Side-chain swaps in a minibinder against a DUF5329 domain-containing protein

The target was a DUF5329 domain-containing protein from Gammaproteobacteria.

Target sequence: MKYLILPLALISTSVFASDTLSKSEKGEVELMLAEAASKLIYLERDCGKPMDKQKFKELAKIKAFSEGFTTIEGISWERVKRKAHKGYGALKIEAPVGELCEQYKADIKGNYRFLKEH

Starting binder sequence: QRRRRRLSQAELEDYIEELIERFQANPSSVTMDDLRFVFAQMPLQGGSSDRIIRLTARLLDLIEEARRRRRQ

None of these binders was made or assayed; all structures and binding effects were computed.

1. The F39→I, S48→V, R54→H design was predicted to bind more tightly than the starting binder and became the incumbent. I39 kept target F65 and S66 but left I62, while binder M32 and L35 gained contact with F65. H54 hydrogen-bonded to target E58, which the arginine had only grazed, and V48 brushed target R113. Better nonpolar fit or the new hydrogen bond may have helped, but no swap was isolated.

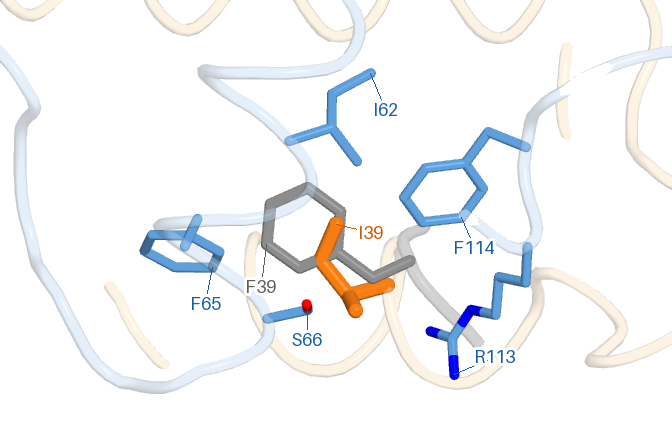
F39→I with target I62, F65, S66, R113 and F114; the old side chain is gray, the new one orange and target residues blue. Each close-up shows one of several predicted models, with close polar atoms joined by dashes; a bond that most other predictions lack is treated as absent in the text.

2. The P27→K, T56→R design was compared with the incumbent, and its predicted binding was judged far worse. No reliable complex emerged. P27 had rested against target F16 and T56 against target I62, nonpolar surfaces that probably suited long, charged side chains poorly.

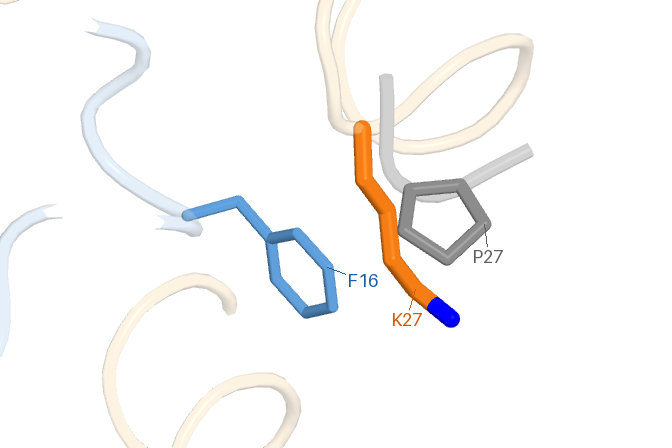
P27→K beside target F16.

3. The computed outcome of M32→V, D33→A and D50→A was a large loss of binding. V32 preserved the backbone hydrogen bond to target T13 but no longer reached F65 or T70, and A50 gave up the salt bridge to target K55. Binder position 33 skimmed target S12 either way, making the other swaps likelier causes.

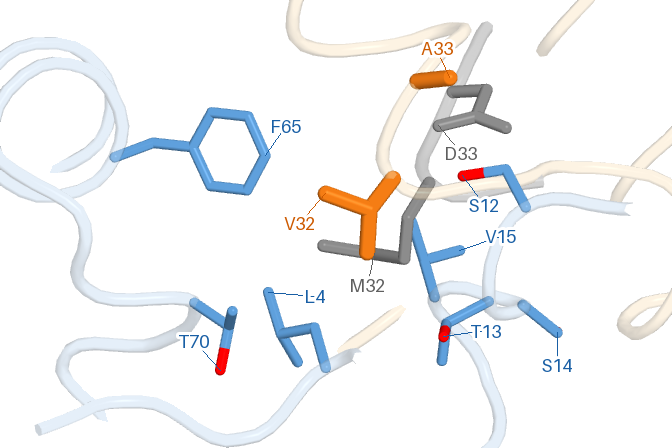
M32→V and D33→A with nearby target residues, including S12, T13, V15, F65 and T70.

4. Together, P27→Y, L44→F and D61→P were a large loss for predicted binding, and the binder could not be placed with confidence. Proline removed the carboxylate that had paired with target K61 and, lacking a backbone NH, may have disrupted the binder's third helix. P27 had touched target F16, whereas L44 had no consistent partner.

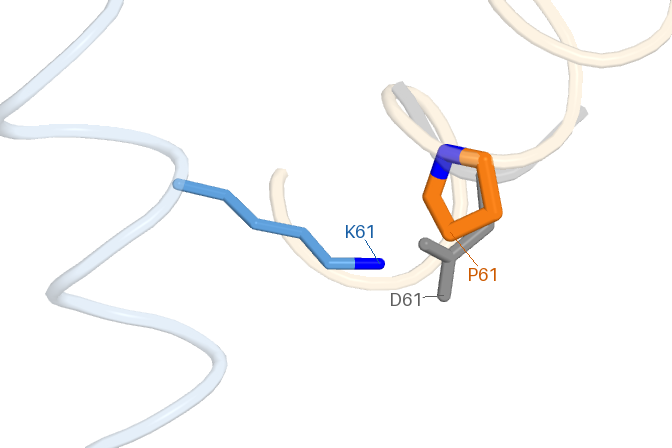
D61→P near target K61, with the variant laid onto the incumbent's pose.

5. The D50→E, T56→N design was dropped, being expected to bind far worse. E50 kept its charge yet lost the salt bridge to target K55, and N56 contacted target F65 in place of I62. Nearby binder residues lost contacts with target E58 and L59, suggesting that the start of the third helix had shifted.

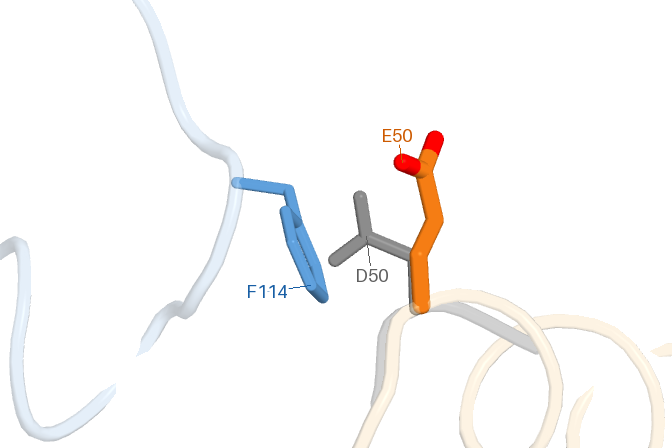
D50→E near target F114, with the old binder laid onto the new pose.

6. The P43→W, E64→H, R67→F design was predicted to bind less tightly than the incumbent. F67 still lay against target F16 but could not replace arginine's hydrogen bonds to the V15 and T70 backbone. H64 hydrogen-bonded to target E73 instead of T71, and W43 hardly reached the target. Binder M32 also lost its backbone pairing with target T13.

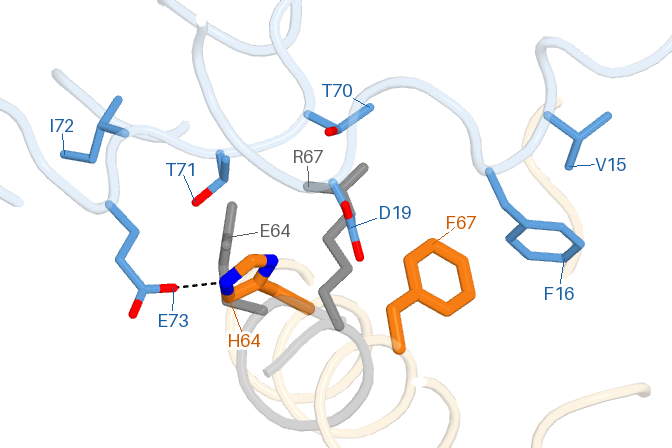
R67→F and E64→H with target V15, F16, D19 and T70 to E73.

7. With H54→R, E64→R and R67→I, modelled binding was judged far worse than the incumbent's. No dependable pose was found, so the new contacts were unknown. The replaced residues had all made hydrogen bonds: H54 to target E58, E64 to target T71, and R67 to the target backbone. Disturbing them together was a plausible cause.

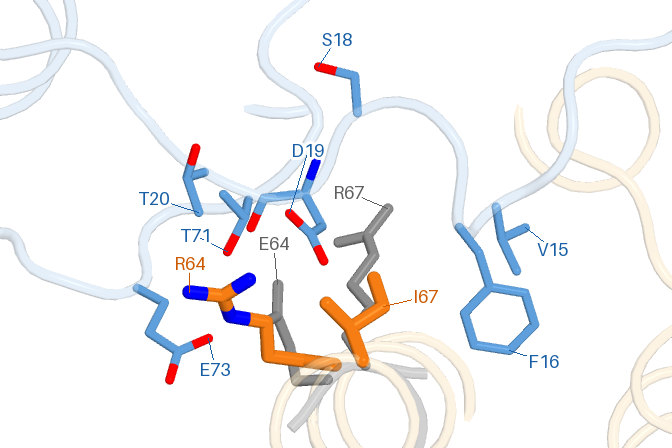
R67→I and E64→R laid onto the incumbent's pose, near target V15, F16, D19, T71 and E73.

8. The predicted outcome of L44→E, E64→L and R67→S was a loss of binding. L64 ended the close approach of like charges at target E73 but surrendered the hydrogen bond to T71. S67 touched target F16 without arginine's backbone bonds, and E44 only grazed target R113. The lost polar contacts apparently outweighed any relief from repulsion.

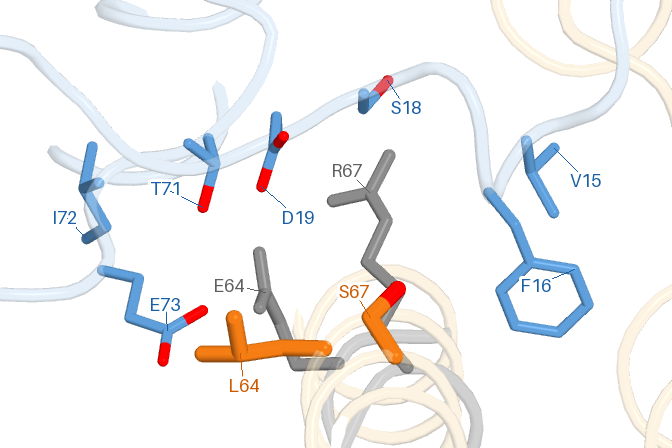
R67→S and E64→L near target V15, F16, D19, T71 and E73.

9. Combined, D50→A, D61→Q and E64→L were a large loss for computed binding and yielded no trustworthy complex. The swaps stripped the third helix of carboxylates that had engaged target K55, K61 and T71, respectively. These acids may have helped hold the helix in register.

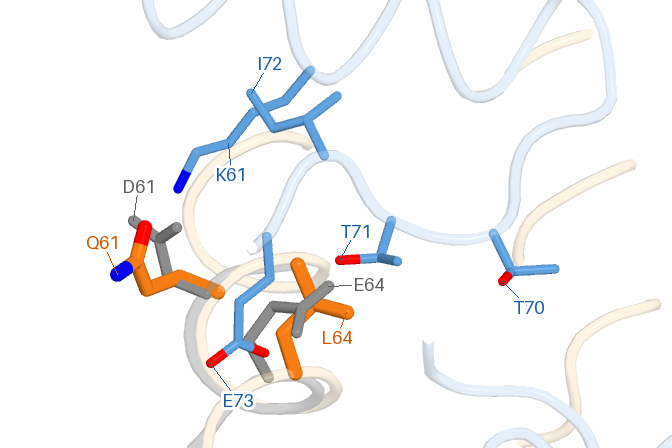
E64→L and D61→Q laid onto the incumbent's pose, with target K61 and T70 to E73.

10. The P43→I, L60→I design was predicted to bind better and was kept as the new incumbent. I43 settled against target R113, where proline had made no lasting contact. I60 retained target K61 and I62 and added F65, while binder V48 gained a backbone hydrogen bond with target F114. Isoleucine's branching may have fitted this surface better, or removing proline may have let the following loop adjust; the swaps were not separated.

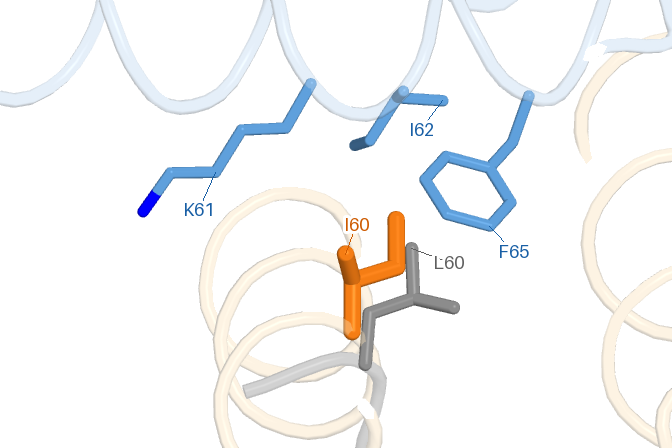
L60→I with target K61, I62 and F65.

11. The Q9→E, R36→E, A57→M design was expected to bind far less tightly than the incumbent. E9 gained a salt bridge to target K116, and E36 lost a marginal contact with target T70. M57 spread from target E58 onto K61 and I62, while binder M42 left I62, I53 left target L59, and H54 lost its hydrogen bond. The larger side chain may have crowded its neighbours.

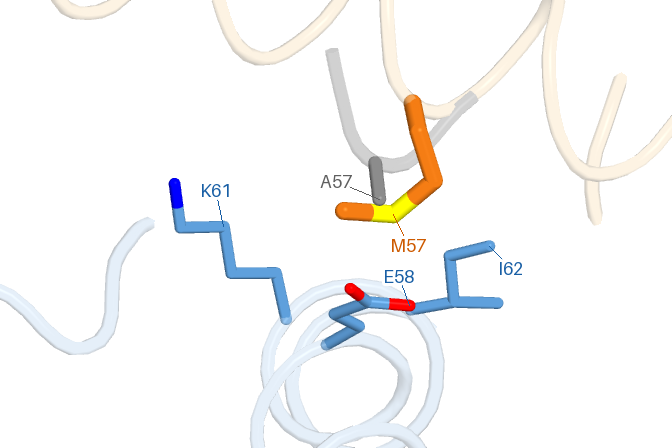
A57→M with target E58, K61 and I62.

12. Set against the incumbent, the Q9→D, D61→R, R67→I design was judged far worse in predicted binding. R61 replaced the acid paired with target K61 by a like charge and lost the contact. I67 kept target F16 but not the hydrogen bonds to the target backbone. A new salt bridge from D9 to target K116 evidently did not compensate.

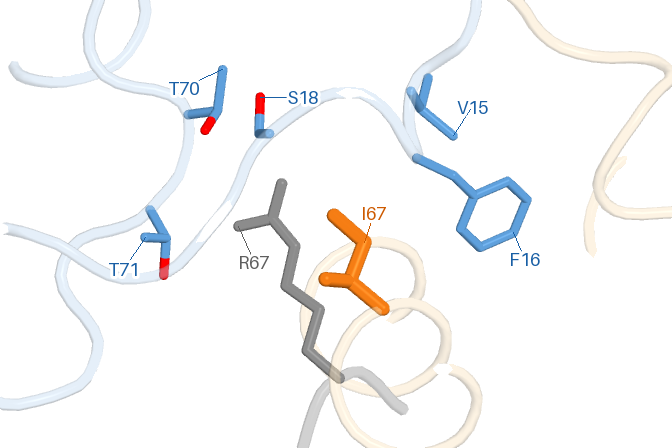
R67→I with target V15, F16, S18, T70 and T71.

13. The modelled outcome of I39→Y and I63→R was a large loss of binding. Y39 exchanged target F65 for I62 and F114, and R63 abandoned target V15. Binder P27 and M32 also lost contacts along target T13 to F16, suggesting that the added bulk or charge had loosened the hold on this loop.

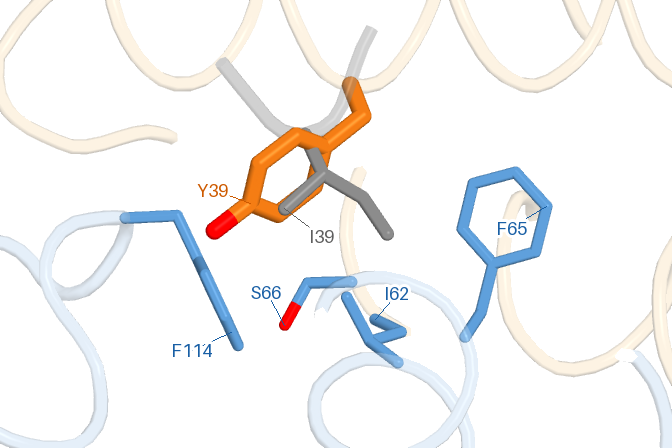
I39→Y with target I62, F65, S66 and F114.

14. The reversions I39→F, V48→S and H54→R were a large loss for predicted binding. F39 regained target I62, and S48 kept the backbone bond to target F114. However, R54 lacked histidine's hydrogen bond to target E58, and binder M32 lost target T70. The result agreed with design 1, although these modest changes did not fully explain its size.

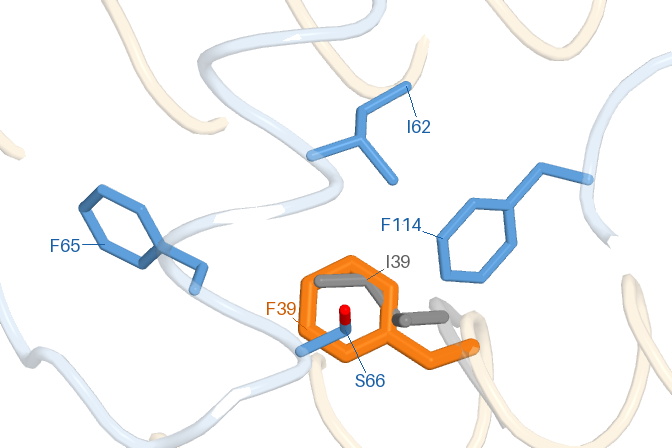
I39→F with target I62, F65, S66 and F114.

15. The I39→Y, G46→Q, A66→Y design was discarded, with far worse computed binding. Y39 again left target F65 for I62 and F114. Q46 lost glycine's faint contacts around target R113, and Y66 lost alanine's contact with target F16. The recurrence suggested that position 39 suited an aromatic ring poorly, though tyrosine was never tried alone.

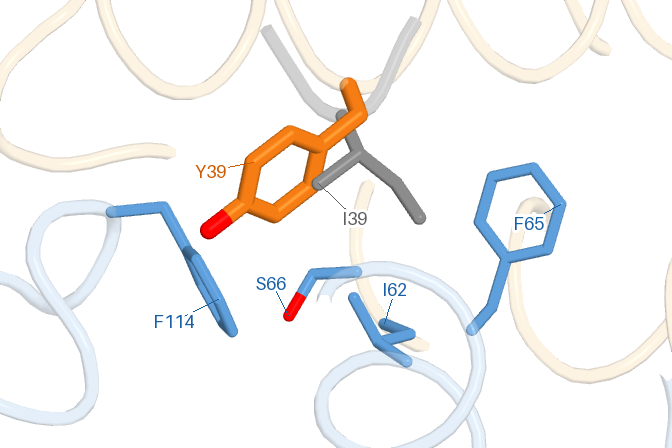
I39→Y among target I62, F65, S66 and F114.

16. The L35→I, A57→H design was predicted to bind less tightly than the incumbent. I35 preserved the contact with target F65. H57 reached target K61 as well as E58, while binder H54 and D61 lost their packing against those residues. As in design 11, bulk at position 57 seemed to compete with its neighbours.

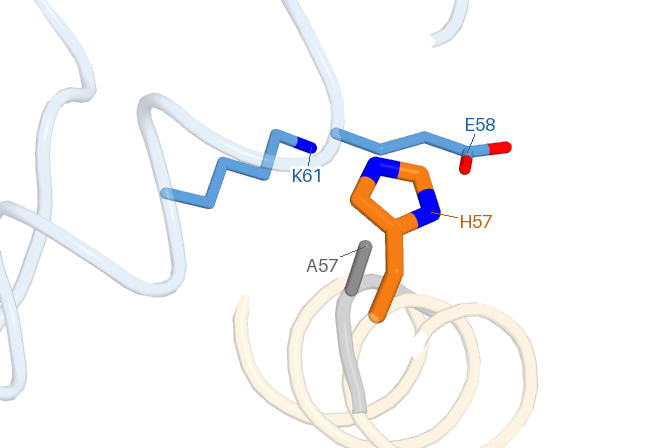
A57→H with target E58 and K61.

17. For M32→L, E64→D and R70→A, predicted binding was judged worse than the incumbent's. L32 kept methionine's partners and added target S14, and A70 still touched target F16. The shorter D64 retained the hydrogen bond to target T71 but lost both its packing there and its bond to the I72 backbone, a possible cause.

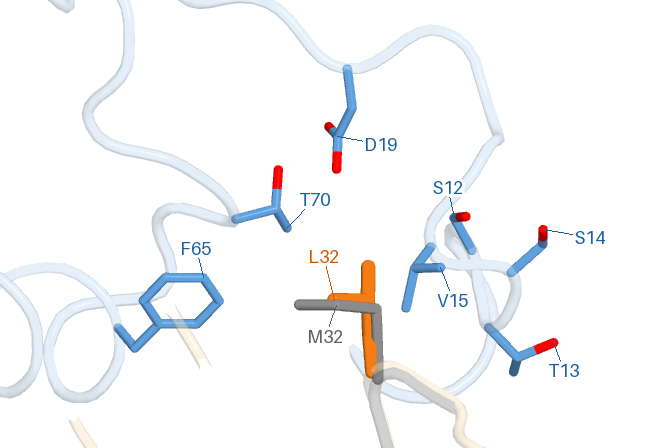
M32→L with nearby target residues, including T13, S14, V15, F65 and T70.

18. The computed outcome of A57→S and R70→E was essentially no change in binding, and the incumbent stayed. S57 still lay against target E58 and E70 against target F16, although binder H54 lost its packing on E58. Position 57 apparently tolerated a small polar residue, and position 70 a reversed charge.

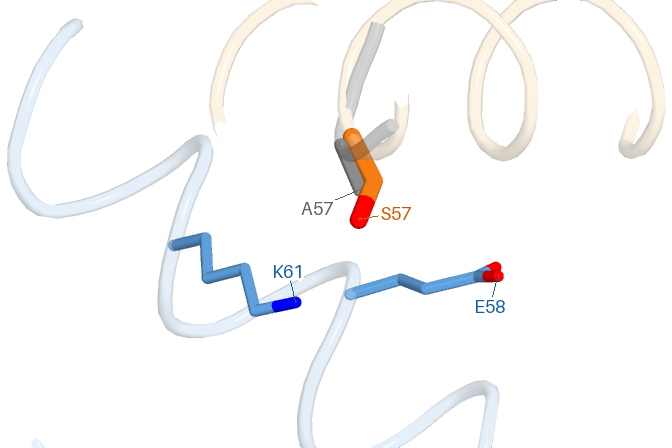
A57→S with target E58 and K61.

The best binder was design 10, which carried F39→I, P43→I, S48→V, R54→H and L60→I. It was predicted to bind far better than the starting binder, with a confidently modelled interface.

Final binder sequence: QRRRRRLSQAELEDYIEELIERFQANPSSVTMDDLRFVIAQMILQGGVSDRIIHLTARLIDLIEEARRRRRQ

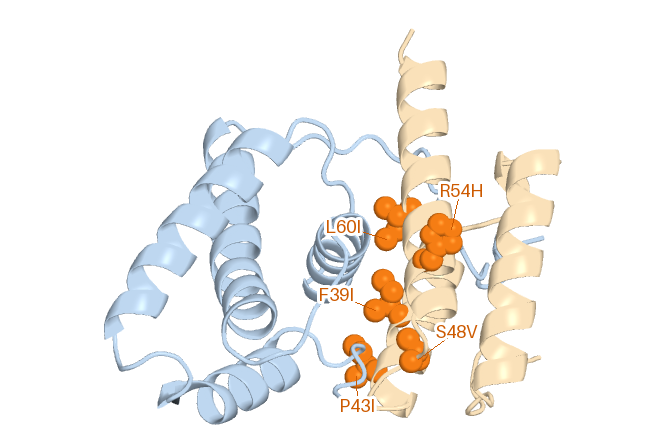
The final complex, with the target pale blue, the binder pale orange and side chains that differ from the start as orange spheres.

The predictions favored nonpolar, non-aromatic side chains over target I62 and F65, supplied by binder M32, L35, I39, M42, I53 and I60, with T56 alongside. Binder P27, I63 and A66 covered target V15 and F16, and I43 met target R113. Backbone hydrogen bonds joined binder M32 to target T13 and binder V48 to target F114.

Along the third helix, they favored polar partners of suitable length: aspartates at 50 and 61 for target K55 and K61, histidine at 54 for target E58, glutamate at 64 for target T71 and I72, and arginine at 67 for the backbone of target V15 and T70. Position 57 fared best when small.

They disfavored aromatic rings at 39, bulk at 57, positive charges facing nonpolar patches, proline within the third helix, and trading established polar contacts for a salt bridge to target K116. Because every design combined swaps, these preferences for individual positions remained inferences.